Mutating a nanobody against a Flavobacterium sensor histidine kinase

The target, a Flavobacterium sensor histidine kinase or one domain of it: NSRKIAHGLLPPVLDKFGLHAGVEELCLEFNSSKLMSVNYENHVSFDILDNDRHLHVFRILQELMNNSLRHGKATVISILFENDKDGKICYYSDNGIGFDLTKYKNQKGLGMKNIESRVAFLKGTIAMNSSINNGISVVFNF

The starting nanobody: QVQLQESGGGLVQPGGSLRLSCAASGTTFKYNLTGWYRQAPGKERELVASIASSGSTNYAESVEGRFTISRDNVKNTLYLQMNSLKPEDTAMYYCRDFNRNSWGQGTQVTVSS

The two are predicted to dock like this:
């Protein structure tokens, strides 16, 4: 979704203060539900001038976090940003019920297609691992 | 590369205690979601306990109050203290780093008289 109206082009905190602050606010939103705990660790310095690219990262995380909530039994989400030799890397995981990855590769929903499109825009790669009762683990670079 | 090595399993009588350890290299448990799973013969693998980077812990209902997960950040080691063991706790126990999607080889716990 490329349209941003109020709610839409750039989240205000991300626009003004960069990706780290934007992700902190996103984590606070999910944590406020008290249905799960989001644990966020950042070892990367994000340049505010790169916010157009960082919006894609923000939206990837937003979609992943919504998916973790939809899977029902996840009580913990972990997000880690690290530097990598080729740029930046994000590790995303949850402790939920997971899904059968082999079936999902043939029946990707709109959310997963959007995530893949955003990673492609960032010129990165994404790897996802999941199996029943083993949660989800995602790594992507950007 | 990530390597996880469990130890501490064994045979114990009902009501007894065991402490499992998982030493890690190639990853830093302090920053990650980590945990213990178990799998009994003929059953699906299940999450027993997890500990987040914040130190926040979660437990399966079947073990709450009896098992304690903890982490030593200096030794980069994850622990599972298992008290008041029951025959239904018999399983292969696996250490996992969720962020790295990495698993140990497992350590057998057998609770039998």
């Amino acid at each position: 979704n490329s349209r941003k109206i109020a709610h839409g082009l750039l989240p205000p905190v991300l626009d003004k203060f960069g990706l780290h602050a934007g992700v902190e606010e996103l984590c606070l939103e999910f944590n406020s539900s008290k249905l799960m705990s989001v644990n966020y660790e950042n070892h990367v310095s994000f340049d505010i001038l790169d916010n157009d690219r960082h919006l894609h990262v923000f939206r990837i995380l937003q979609e992943l976090m919504n998916n973790s909530l939809r899977h029902g039994k996840a009580t913990v989400i972990s997000i880690l940003f690290e530097n990598d030799k080729d740029g930046k890397i994000c590790y995303y995981s949850d402790n939920g019920i997971g899904f059968d990855l082999t079936k999902y590769k043939n029946q990707k929903g709109l959310g997963m297609k959007n995530i893949e499109s955003r990673v492609a825009f960032l010129k990165g790669t994404i790897a996802m691992n999941s199996s029943i009762n083993n949660g989800i683990s995602v790594v992507f670079n950007f | 590369q990530v390597q996880l090595q469990e130890s501490g399993g064994g045979l114990v009588q009902p009501g007894g205690s065991l402490r499992l350890s998982c030493a890690a290299s190639g990853t830093t448990f302090k920053y990650n979601l980590t945990g213990w799973y178990r799998q009994a013969p003929g059953k699906e693998r299940e999450l027993v306990a997890s500990i987040a980077s914040s130190g926040s812990t979660n437990y399966a209902e079947s073990v709450e109050g009896r098992f304690t997960i903890s982490r030593d950040n200096v030794k980069n080691t994850l622990y599972l203290q298992m008290n008041s063991l029951k025959p239904e706790d018999t399983a292969m126990y696996y250490c996992r780093d969720f962020n790295r999607n990495s698993w140990g080889q497992g350590t057998q716990v057998t609770v039998s008289s």

The site was a face of target strands, including N39, E41, V76, S78, L80, E82, Y91, S93 and S137, bordered by loop residues such as H43, T75, N95 and N134. Numbering runs sequentially along each chain rather than by an antibody scheme. All structures and outcomes here were computed, not measured in an assay. Each design added mutations to the current lead, initially the starting nanobody, and was compared with it.

The first design was S54N+N58Q, in CDR2. S54 had hydrogen-bonded to target N39, while N58 only grazed target T75 and V76. Predicted binding improved, and this became the current lead. N54 engaged N39 through both side chain and backbone, Q58 hydrogen-bonded to target T75 and N95, and binder S53 gained a bond to N39 as A52 drew away. The longer side chains probably reached polar partners more easily.

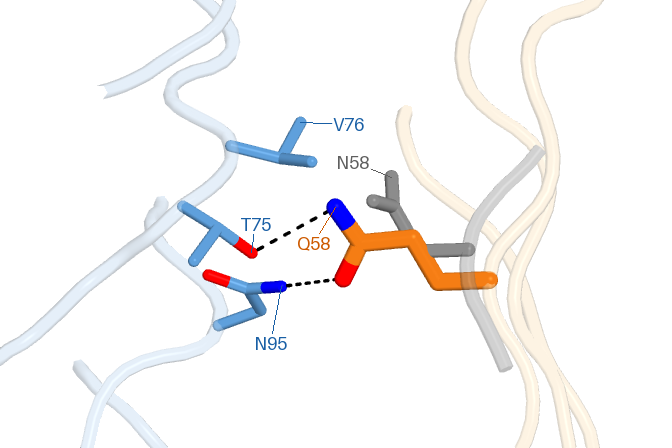
N58Q with target T75, V76 and N95, with the old side chain in gray, the new in orange and the target in blue. Here and below, any dashes link polar atoms that lie close in one sampled model; some don't hold up in repeat predictions, and the text doesn't count them.

N32R+Q58Y changed a CDR1 residue that brushed target S78 and L80, along with the newly bonded glutamine. Predicted affinity decreased sharply. R32 lay against L80 and formed a salt bridge with target E82, but Y58 merely rested on T75. Losing the glutamine's hydrogen bonds may have outweighed the new salt bridge.

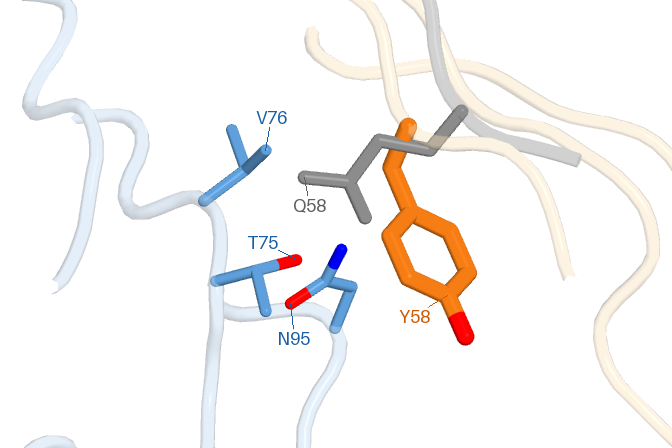
Q58Y with target T75, V76 and N95.

In S56I+F98L, S56 had been at the fringe of target S37, while F98 in CDR3 lay against target N95 and bonded through its backbone to target S137. The design ranked worse. Both replacements kept those contacts, though binder Q58 lost its bond to T75. Leucine may have covered the surface less well than an aromatic ring.

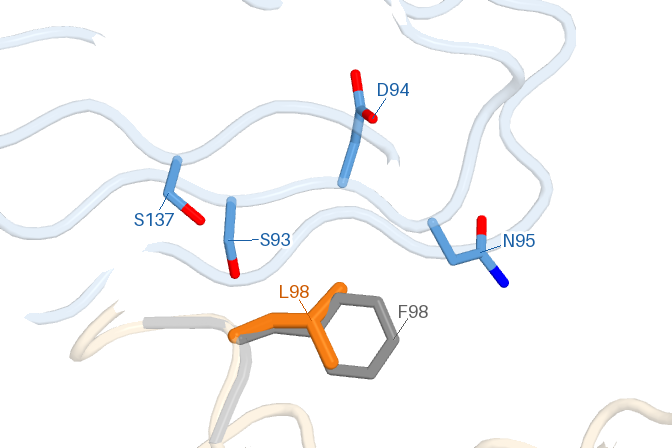
F98L with target S93, D94, N95 and S137.

N32T+S50D replaced the asparagine skimming target S78 and L80 and a CDR2 serine with no steady contact. The pair was predicted to strengthen binding and became the current lead. T32 remained peripheral, whereas D50 hydrogen-bonded to target N95, a plausible source of the gain because carboxylates accept bonds well from amides. Binder N99 also settled against target Y91, while Y31 left target L80.

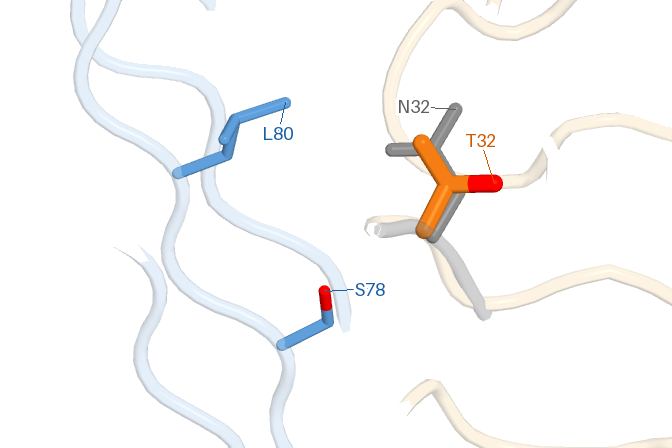
N32T with target S78 and L80.

D50S+N101D removed the aspartate bonded to target N95 and changed a CDR3 asparagine resting on target N129 and S137. Predicted binding was reduced. S50 had no stable partner, while D101 hydrogen-bonded to N129 and stayed against S137. This fitted a useful role for D50, although the added charge at 101 could also have cost something.

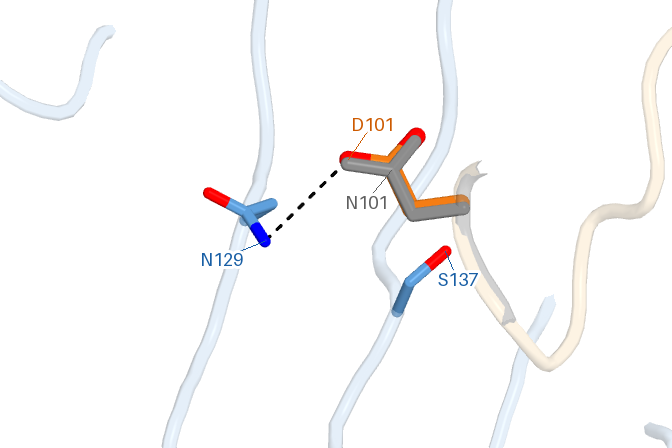
N101D with target N129 and S137.

F98Q+N99Y altered the middle of CDR3, where F98 met target N95 and S137, and N99 bonded to target S78 and S93 beside Y91. It was predicted to be severely damaging. The nanobody could not be placed reliably, so its new contacts were unknown. Tyrosine may have been too large for the asparagine's polar niche.

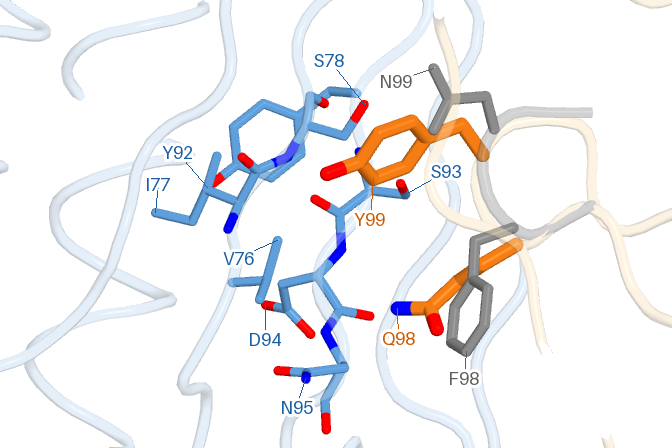
F98Q+N99Y overlaid on the lead's pose, with target V76, S78, S93 and N95.

Y31T+S53F exchanged a CDR1 tyrosine lying across target E41 and H43 and the serine bonded to target N39. The design ranked far worse, with no dependable binding arrangement. Threonine offers much less surface than tyrosine, and phenylalanine's side chain cannot make serine's hydrogen bond, so either could have contributed.

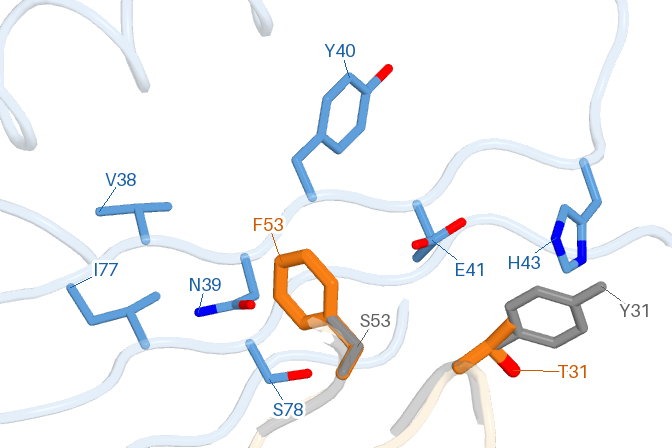
Y31T+S53F overlaid on the lead's pose, with target N39, E41 and H43.

Before L33D+A52I, L33 sat against target V76, and A52 lightly touched target N39 and V76. Predicted affinity fell steeply, and the model settled on no clear complex. A charge beside nonpolar valine would be costly to strip of water, and branched isoleucine may have crowded the same patch.

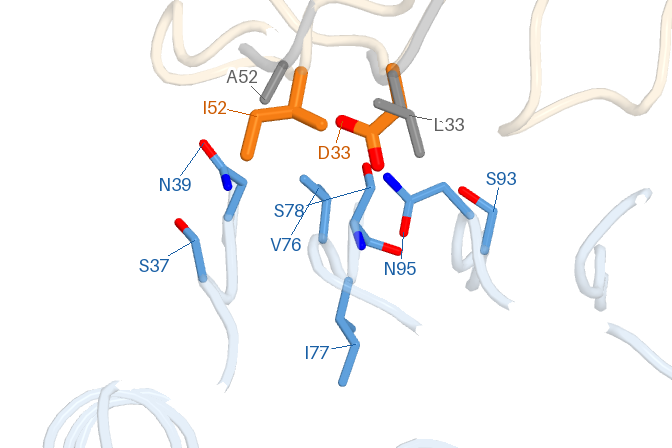
L33D+A52I overlaid on the lead's pose, with target N39, V76 and S78.

Y31L+N54L put leucines in place of the ring over target E41 and H43 and the asparagine bonded to target N39. This was predicted to weaken binding greatly, leaving the nanobody's position uncertain. Leucine resembles asparagine in size but lacks its bonding amide, and it is probably a poor substitute for a flat ring.

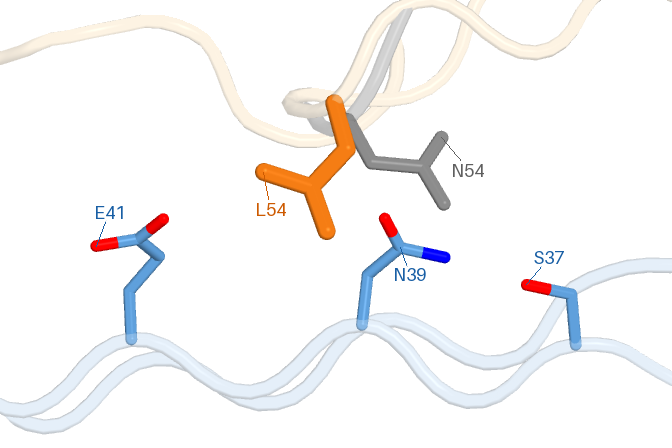
N54L overlaid on the lead's pose, with target S37, N39 and E41.

Y31P+R100I changed that tyrosine together with a CDR3 arginine, which formed a salt bridge with target E82 and leaned on target Y91. Predicted binding was greatly reduced, and no trustworthy pose emerged. Isoleucine cannot pair with glutamate, while proline removed the aromatic ring and may have distorted CDR1.

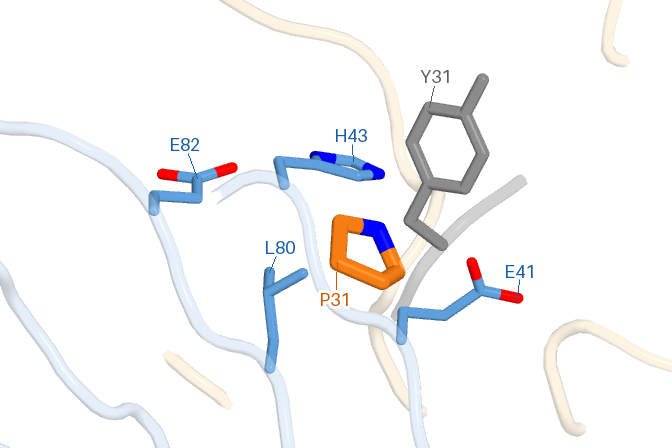
Y31P overlaid on the lead's pose, with target E41, H43, L80 and E82.

S53D+R100G replaced the serine bonded to target N39 and the arginine spanning target E82 and Y91. It ranked far worse, with the interface unresolved. Adding a negative charge near target E41 while removing a positive one near E82 probably suited this acidic stretch poorly.

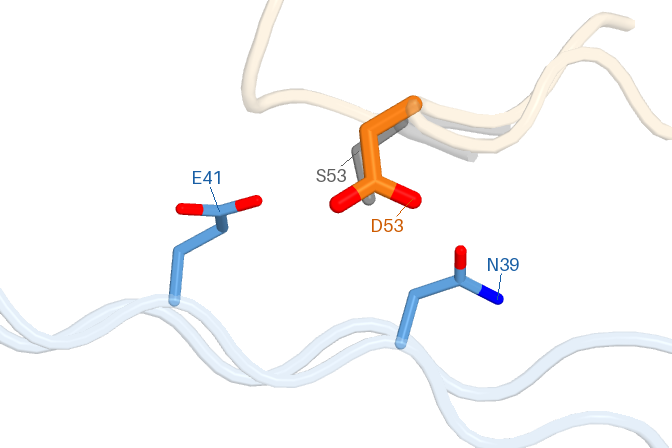
S53D overlaid on the lead's pose, with target N39 and E41.

L33Y+D50F introduced aromatics where leucine had touched target V76 and aspartate had bonded to target N95. A large decrease in affinity was predicted, without a credible docked structure. The rings may not have fitted against the strands, and phenylalanine could not preserve the bond to N95.

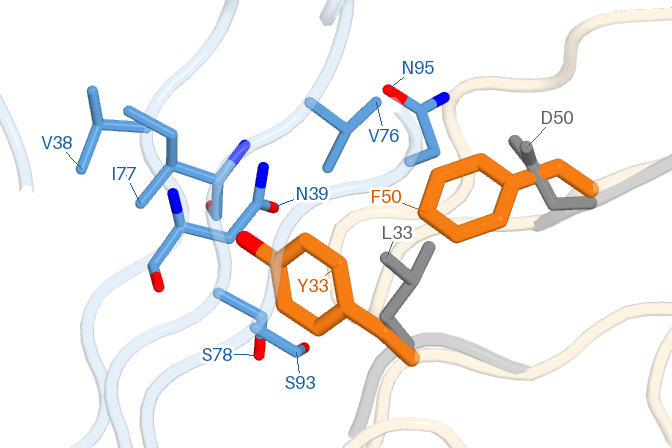
L33Y+D50F overlaid on the lead's pose, with target V76, S78 and N95.

N54H+R96K changed the asparagine gripping target N39 and a CDR3 arginine bonded to target S137 and the backbone of target N134. The pair was predicted to be highly damaging, and its placement was unreliable. Histidine remains polar and lysine positive, so the shape and reach of the original bonding groups may have mattered.

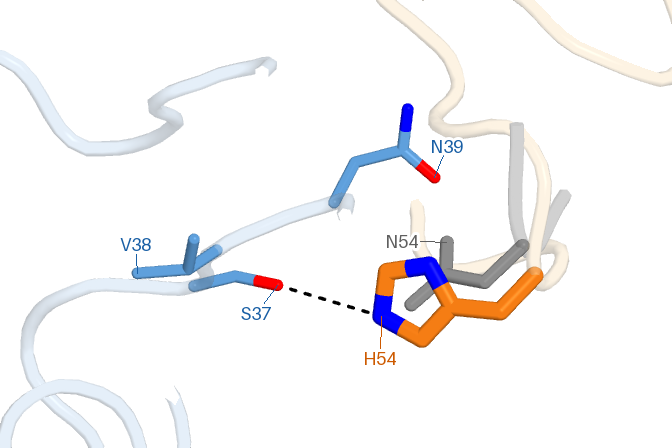
N54H with target S37, V38 and N39.

T32G+A52P altered two marginal contacts, T32 near target S78 and L80, and A52 near target N39 and V76. Predicted affinity increased, making this the current lead. P52 nestled against N39 and V76, while G32 only skimmed S78. Binder Y31 regained target L80, and Q58 met V76. Compact proline may have filled a gap while glycine let CDR1 settle, though their effects were not separated.

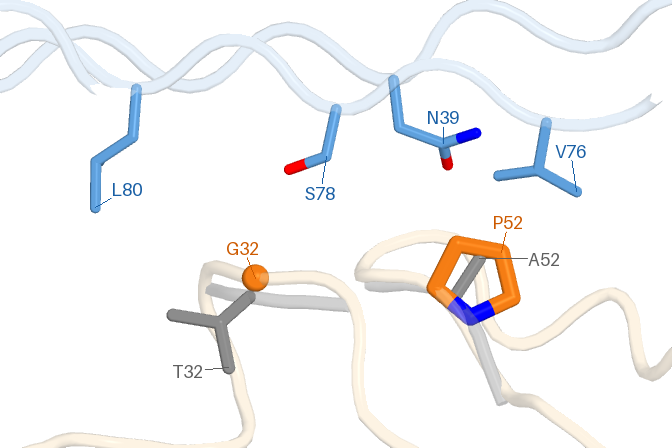
T32G+A52P with target N39, V76, S78 and L80.

F98T+N101D changed the ring against target N95 and the asparagine against target N129 and S137. The design ranked worse. T98 kept its backbone bond to S137 but touched target S93 instead of N95, and D101 retained only N129. Reduced coverage by CDR3 was a plausible cause.

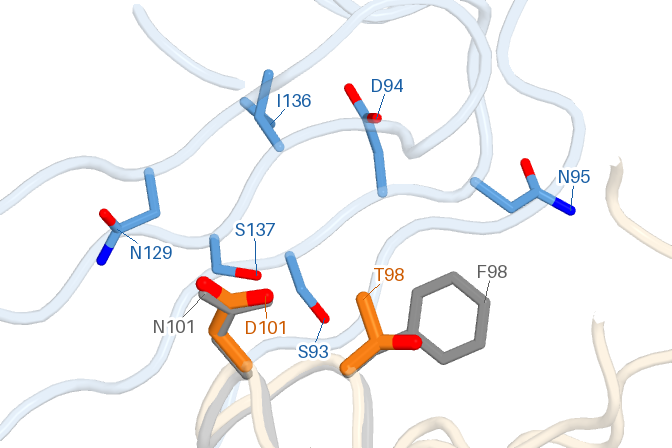
F98T+N101D with target S93, N95, N129 and S137.

The best design overall was thus the lead made by T32G+A52P. It carried N32G+S50D+A52P+S54N+N58Q relative to the start, ranked far better than it, and had a confidently predicted interface.

Its sequence: QVQLQESGGGLVQPGGSLRLSCAASGTTFKYGLTGWYRQAPGKERELVADIPSNGSTQYAESVEGRFTISRDNVKNTLYLQMNSLKPEDTAMYYCRDFNRNSWGQGTQVTVSS

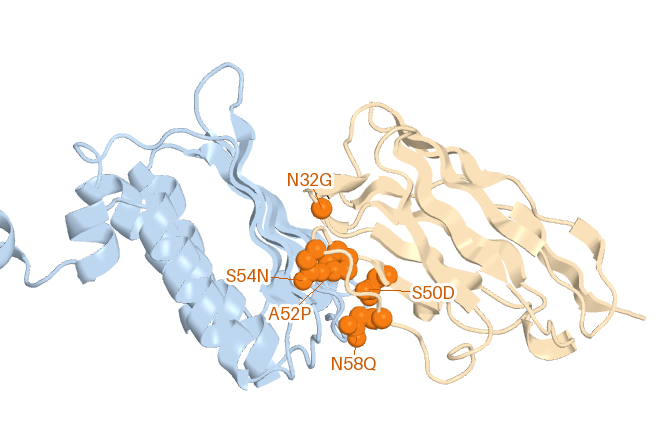
The whole final complex, with the target pale blue, the binder pale orange and side chains that differ from the start as orange spheres.

For this target, the predictions favored fitted polar groups: binder N54 at target N39, D50 at target N95, N99 at target S78 and S93, and arginines at 96 and 100 for the target's N134 backbone and E82. They favored aromatic rings at binder 31, over target E41, H43 and L80, and at 98, against target N95. Around target V76 they favored modest side chains, namely binder L33, P52 and Q58, with small residues at 32 and 53 and neutral asparagine at 101.

The predictions disfavored designs that shrank either ring, replaced hydrogen-bonding side chains with bulky or nonpolar ones, removed R100, or put aspartate at binder 33, 53 or 101. Because every mutation came paired with another, these preferences are inferences from combinations rather than isolated effects.